# Reshaping an antibody's loops against ThiS

Our starting design was an antibody Fv that sat against ThiS, a sulfur carrier protein from Bacillales, mainly through its VH loops. Every structure and every effect on binding you will meet here came from a prediction model, with no laboratory test behind it.

The target: MNLIINSDEVLVDDAVSTVADLLSYFELDQKVAIVELNRVILEKSKHADARLANGDVVEIVHFVGGG

The starting design: VH: QVQLVQSGAEVKKPGSSVKVSCKASGGSFRPFNYSWVRQAPGQGLEWMGGITPNRGTTNYAQKFQGRVTITADESTSTAYMELSSLRSEDTAVYYCARRPIIYIPGLNAFDVWGQGTLVTVSS VL: AIRMTQSPSSVSASVGDRVTITCRASQGISIDLAWYQQKPGRAPKLLISTASSLQSGVPSRFSGGGSGRGFTLTISSLQLEDFATYYCQQNYSTPLTFGQGTKVEIK

In silico complex, binder last:
């Protein structure tokens, strides 16, 4: 699956199907982050249910001071 | 958690080649760039090049172009660096290090390093 | 290639001292600068990314600043475990390049 993540085109493994999977893939699931999927900010509780499609646009922002 | 474990120290003669391995464990392999950085005794850090397994692309520092080959084997989560036509000034500790392939503010750097591999080139 | 120049090359300091290390890039690199600590016989350890972002587990006495071409690493109160060599490194463009290092030593 090809995604656009933080303005970069990225090929992700076939096992990645949800936003939660994507965060785990980049090893961000233990970090404080905001995820925007196709310009919609997702609550953390929605990450496991938010399915990704080819060409989806994802923005990931890491909070430095919250941790 | 994630670790980069490198192959053991090597002693080589001038004119030969060395291939150092860097096995990633405890995390994903493809979403990272794997780079090689060397350090001669008493000297600073020198980036040699890197590979992005996700794109199958390599970049080499011009100084090493033609002598270095960086590869990756996704099935074993292992990156390799081969340096040919070895000379005594190639004696150094060789590190592998990883960074994310995407730009994430606050996380754009080499966050995990291997333990280093001493390569000694002597006649 | 973007040249990274650190100053000073070495500093002699005591526990409790404030130490400031500077790093200058030969061209603008935005905030794409990292700082590493290295102790003898050890791999480098990431301290700061993107000029000022302190990595998890790094003591708060370490701080970074700057943008464009000029950057600083500050240790507000030097501890015994901080005697090491420090490197800046630009992540702006390949080839990736390091400063020559700054050795922080006792006295």
């Amino acid at each position: 699956m090809n995604l656009i993540i933080n303005s970069d085109e990225v090929l992700v493994d076939d096992a990645v199907s949800t936003v939660a999977d994507l965060l785990s893939y980049f090893e961000l699931d233990q970090k404080v982050a905001i995820v925007e999927l196709n310009r919609v900010i997702l609550e953390k509780s929605k990450h496991a249910d938010a399915r990704l499609a080819n060409g989806d646009v994802v923005e990931i922002v890491h909070f430095v001071g919250g941790g | 958690q994630v670790q980069l474990v490198q192959s053991g120290a090597e002693v080589k003669k001038p004119g030969s080649s060395v291939k150092v391995s860097c096995k990633a464990s405890g995390g994903s392999f493809r979403p990272f760039n794997y780079s090689w950085v060397r350090q001669a005794p008493g000297q600073g850090l020198e980036w040699m090049g890197g590979i992005t397994p996700n794109r199958g692309t390599t970049n080499y520092a011009q100084k090493f172009q033609g002598r270095v080959t960086i590869t990756a084997d996704e099935s074993t989560s292992t990156a390799y660096m081969e340096l040919s036509s070895l000379r005594s000034e190639d004696t150094a500790v060789y590190y592998c290090a990883r960074r994310p392939i995407i730009y994430i503010p606050g996380l754009n750097a080499f966050d995990v390093w291997g333990q280093g591999t001493l390569v000694t080139v002597s006649s | 290639a973007i040249r990274m120049t650190q100053s000073p090359s070495s500093v002699s300091a005591s526990v409790g001292d404030r130490v400031t290390i500077t790093c200058r890039a030969s061209q603008g690199i935005s905030i794409d600068l990292a700082w590493y600590q290295q102790k003898p016989g050890r791999a480098p350890k990431l301290l700061i990314s993107t000029a000022s972002s302190l990595q998890s587990g790094v003591p708060s006495r370490f701080s970074g600043g700057g943008s464009g071409r000029g950057f600083t690493l500050t240790i507000s109160s030097l501890q015994l475990e901080d005697f090491a060599t420090y490197y800046c490194q630009q992540n702006y463009s390949t080839p990736l390049t390091f400063g020559q290092g700054t050795k922080v030593e006792i006295k």

Numbering is sequential along each chain. I will mark antibody residues VH or VL, and unmarked residues belong to the target.

CDR-H1 lay against Y25 and F26 at the end of a target helix, and VH R98 formed a salt bridge with neighbouring E27. CDR-H2 hydrogen-bonded to a strand at E9 and L11, while CDR-H3 covered I5, F26, L28, K31 and H62. Each mutant was made from, and compared with, the best design so far, the current lead.

## VH N54→Y and VL L54→F

The predicted verdict on this pair was that binding worsened. VH N54 had hydrogen-bonded to the backbone of L11, and VL L54 had only grazed V64. The mutant could not be placed reliably, so losing that bond was just one possible explanation.

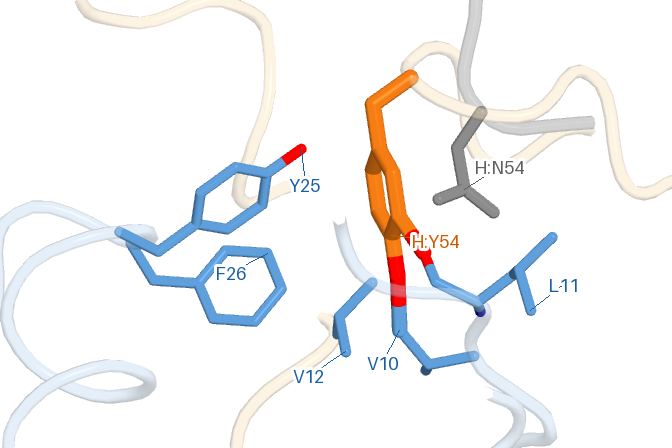
VH N54→Y near V10, L11 and Y25, with the old side chain gray, the new one orange and target residues blue. Dashes in these pictures mark polar contacts in a single prediction; only those that persist from model to model count as bonds in the text.

## VH S28→F

Here the predicted outcome was a gain of affinity. The serine had rested on Y25 and made hydrogen bonds to Y25 and E27. Phenylalanine kept only the packing, which suggested that nonpolar surface against the tyrosine was worth more than those bonds. This mutant became the current lead.

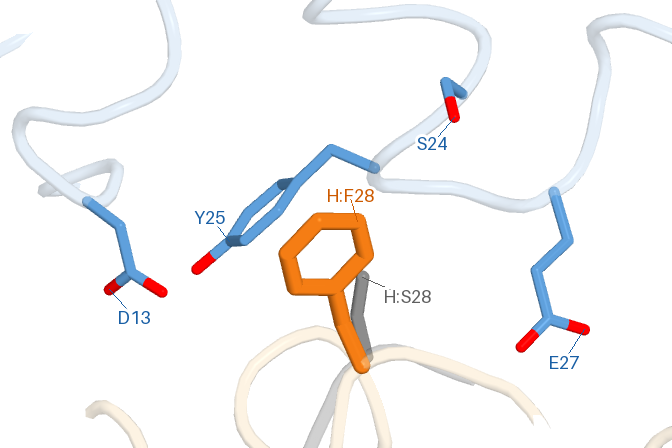
VH S28→F beside S24, Y25 and E27.

## VH R30→P and VH L107→F

In the model, these mutations appeared detrimental to binding. Proline gave up the arginine's salt bridge to D13, and the new phenylalanine lay on L28 and K31, where leucine had spanned K31 and H62. Either change could have outweighed the extra packing gained by VH I104.

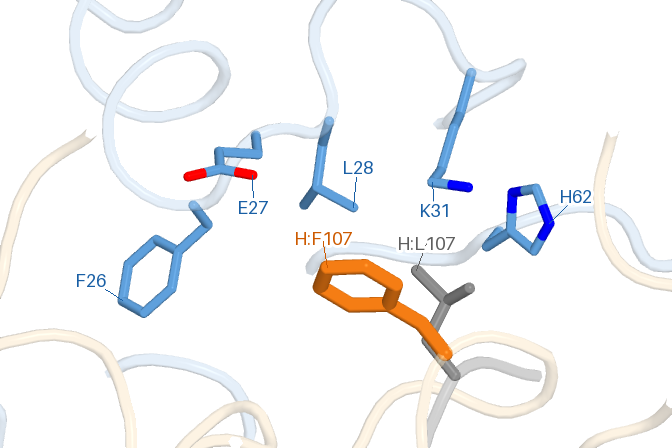
VH L107→F among L28, K31 and H62.

## VH P100→L and VH P105→T

The computed binding outlook for this pair was positive. VH P100 had made no steady contact, whereas leucine reached F26. VH T105, like the proline before it, only skimmed the target, and VH I104 gained packing on L28 and H62. Covering F26 was a plausible cause, although neither mutation was tested alone. Both entered the current lead.

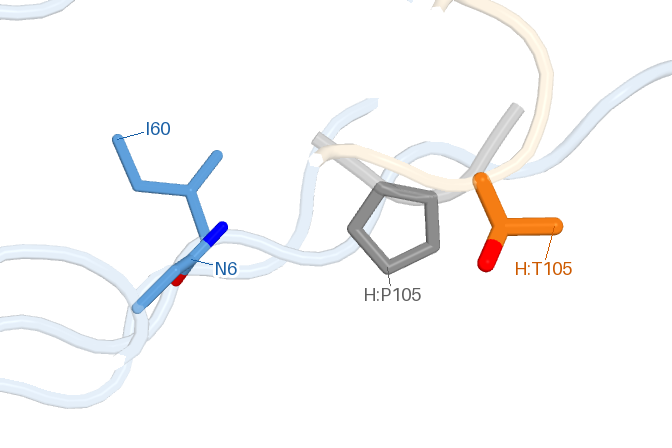
VH P105→T with N6 and I60.

## VH R30→F and VL L54→I

Predicted engagement of the target waned sharply. In the current lead, VH R30 only brushed the target. Phenylalanine settled against L11 and Y25, while VL position 54 had no stable contact before or after. The contacts did not explain so large a loss.

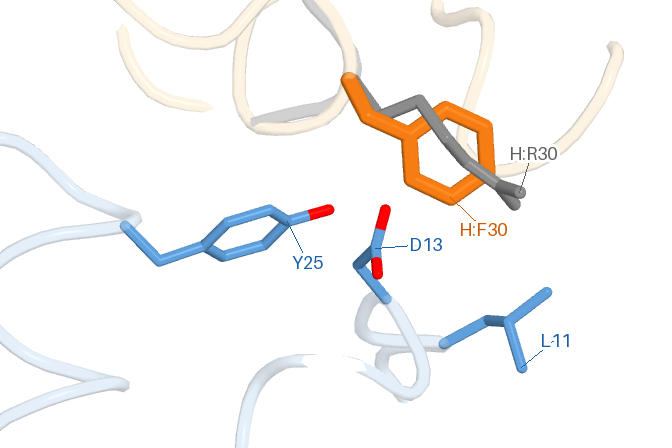
VH R30→F beside L11, D13 and Y25.

## VH L107→N and VL L54→V

This mutant was predicted to lose affinity. Asparagine stayed against K31 and added a hydrogen bond to it, but dropped the leucine's packing on H62. The VL valine made no lasting contact. Nonpolar contact with H62 may have mattered more than the new bond, though a cost from VL could not be excluded.

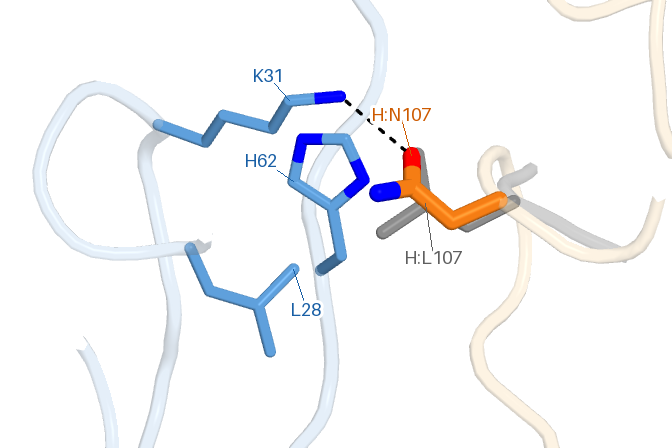
VH L107→N near L28, K31 and H62.

## VH I101→M

The computed verdict was that binding held steady. Isoleucine had leaned on F26, and methionine leaned on V10 instead, apparently an even trade of hydrophobic contacts. The current lead kept its isoleucine.

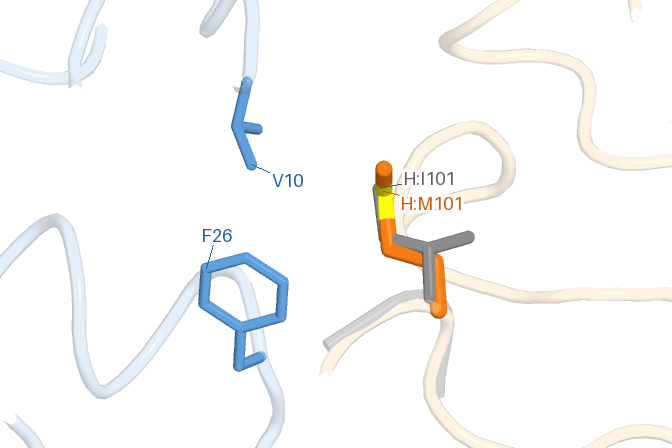
VH I101→M with V10 and F26.

## VH R55→K and VH L107→I

The predicted outcome was essentially no change in affinity. Lysine formed a salt bridge with D8, where arginine had only grazed the strand, and isoleucine preserved the packing on K31 and H62. Surface salt bridges often yield little because water competes for the charges, and that may have applied here. Neither mutation was kept.

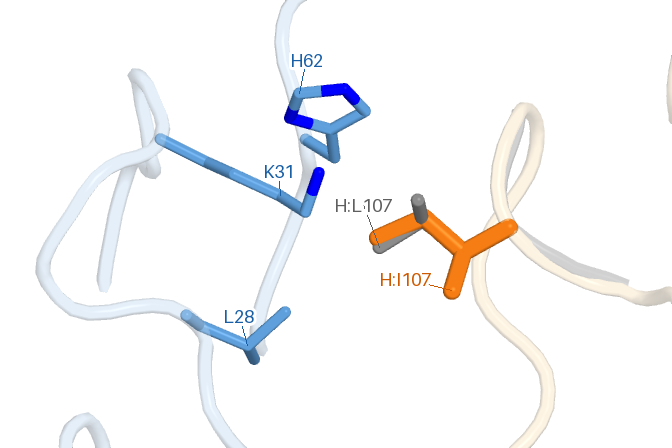
VH L107→I beside L28, K31 and H62.

## VH P31→R and VL S53→M

This pair appeared highly detrimental to modelled binding. VH P31 had nestled against Y25 and F26, and VL S53 against V64. The longer side chains may not have fitted, but without a dependable structure for the mutant, that remained a guess.

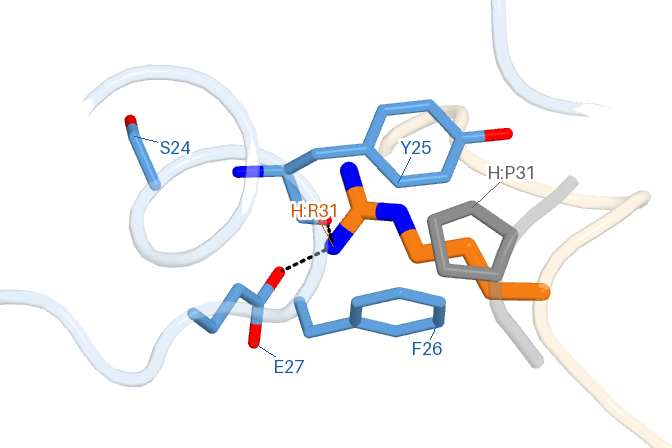
VH P31→R near Y25, F26 and E27.

## VH F32→K

The predicted outlook for binding was negative. Lysine replaced the ring's packing on E27 with a salt bridge, and new polar contacts appeared at VH F28 and VH R30. E27 already had a partner in VH R98, so a second positive charge perhaps offered less than the ring had.

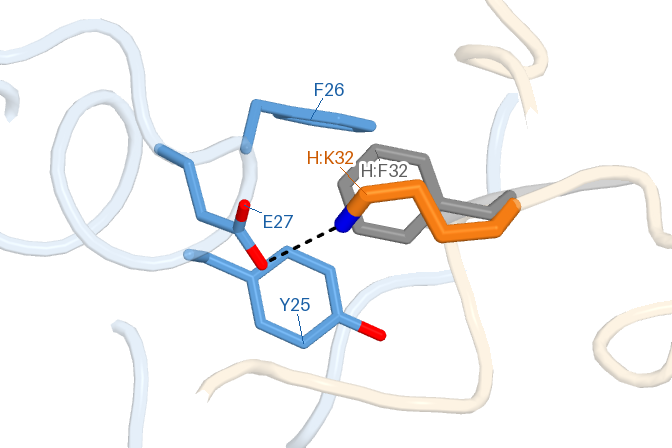
VH F32→K beside Y25, F26 and E27.

## VH R30→S and VH P31→A

Modelled engagement of the target intensified. Where arginine had made only glancing contact, serine hydrogen-bonded to Y25 through both backbone and side chain. Alanine preserved the proline's packing on Y25 and F26. Together, the small residues probably let the loop fit the helix better, and both joined the current lead.

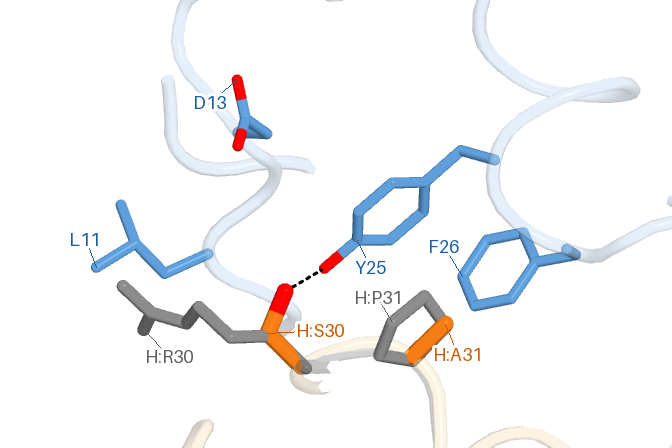
VH R30→S and VH P31→A with L11, D13, Y25 and F26.

## VH G27→D and VH A31→G

The mutant lost affinity in the prediction. Aspartate, like the glycine it replaced, hardly reached E27. Removing the methyl group at VH position 31 loosened contact with Y25 and F26, and VH I104 lost packing on L28, although VH F28 gained some on S24. The missing methyl was a likely cause, but an acid near E27 could also have hurt.

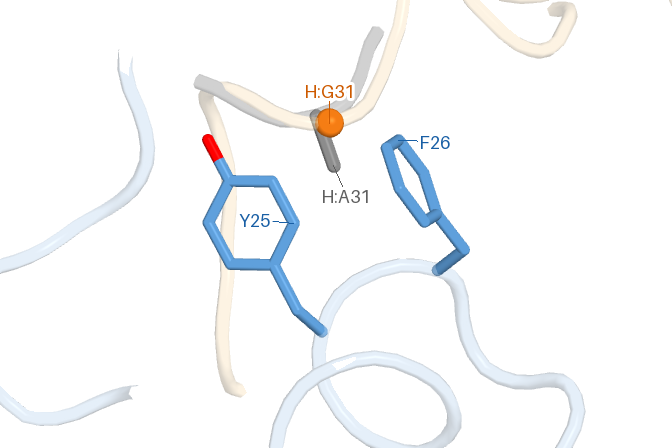
VH A31→G beside Y25 and F26.

## VH G27→L and VH F28→V

The model's verdict was that binding stayed about level. Leucine merely brushed E27, and valine still rested on Y25, suggesting that this contact did not require an aromatic ring. The current lead stayed as it was.

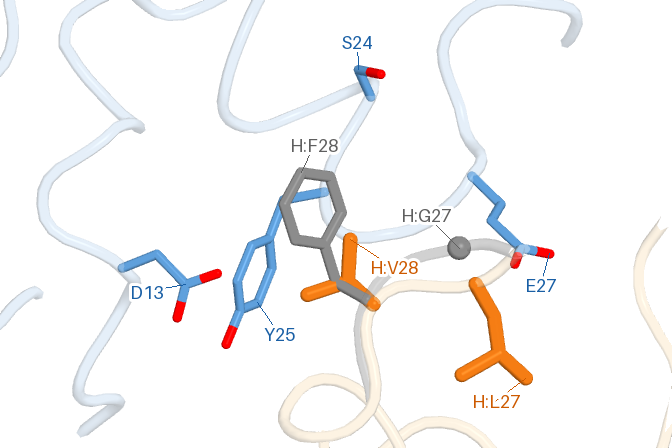
VH G27→L and VH F28→V near S24, Y25 and E27.

## VH S30→F and VH I104→L

The predicted outcome was a large loss of affinity. Phenylalanine gave up the serine's hydrogen bonds to Y25, while leucine retained the contacts with L28, I60 and H62. Suspicion fell on VH position 30, where phenylalanine had accompanied a steep drop before, though each time with a second mutation.

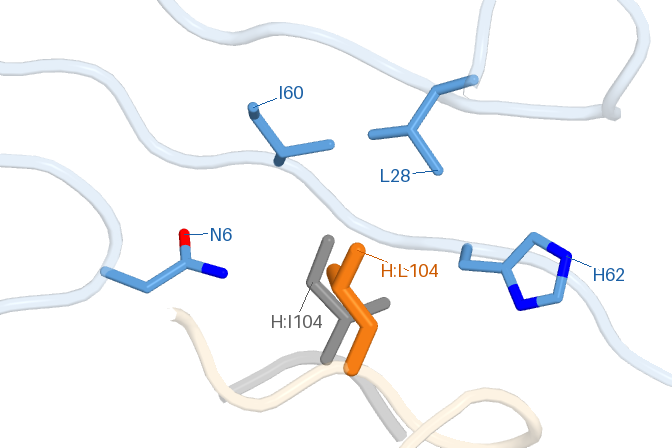
VH I104→L among N6, L28, I60 and H62.

## VH L100→I and VH G106→L

These mutations appeared severely detrimental to predicted binding. VH L100 had lain against F26, and VH G106 had just reached V64. No trustworthy placement emerged for the mutant, so contacts could not explain the result. Branching near the backbone, or losing a flexible glycine, might have distorted CDR-H3. Neither was kept.

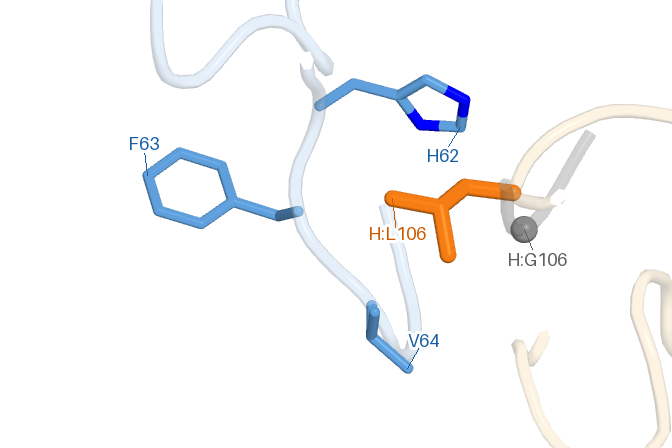
VH G106→L near H62, F63 and V64.

## The final design and what ThiS asked of it

The best design overall carried VH S28→F, VH R30→S, VH P31→A, VH P100→L and VH P105→T. It was predicted to bind far better than the start, with moderate confidence in its modelled interface.

Its sequence: VH: QVQLVQSGAEVKKPGSSVKVSCKASGGFFSAFNYSWVRQAPGQGLEWMGGITPNRGTTNYAQKFQGRVTITADESTSTAYMELSSLRSEDTAVYYCARRLIIYITGLNAFDVWGQGTLVTVSS VL: AIRMTQSPSSVSASVGDRVTITCRASQGISIDLAWYQQKPGRAPKLLISTASSLQSGVPSRFSGGGSGRGFTLTISSLQLEDFATYYCQQNYSTPLTFGQGTKVEIK

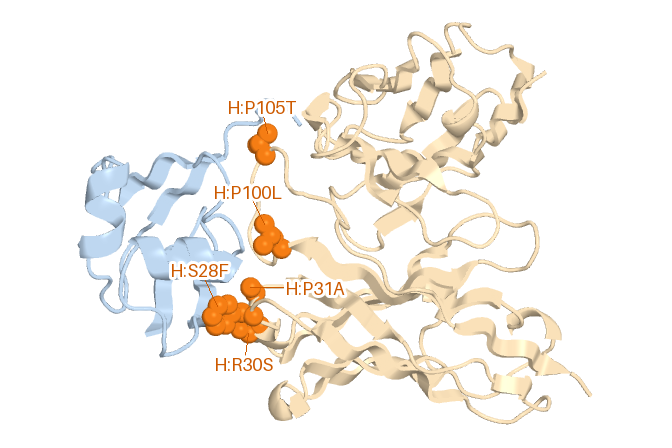
The whole final complex, with the target pale blue, the antibody pale orange and side chains that differ from the start as orange spheres.

So what did the predictions favor? They favored nonpolar cover for Y25 and F26, with phenylalanine or valine at VH position 28, a compact alanine at VH 31, and aliphatic side chains at VH 100 to 102. Beside these, they preferred a small hydrogen-bonding serine at VH 30, and phenylalanine over lysine at VH 32. Further along, VH I104 covered L28, I60 and H62, while leucine or isoleucine at VH 107 spanned K31 and H62. Polar anchors remained from VH N54 to L11, VH R98 to E27, and the VH Y103 backbone to N6.

The predictions, mostly from paired mutations, argued against bulk at VH 30, 31 or 106, glycine at VH 31, and giving up established packing for a new hydrogen bond or salt bridge.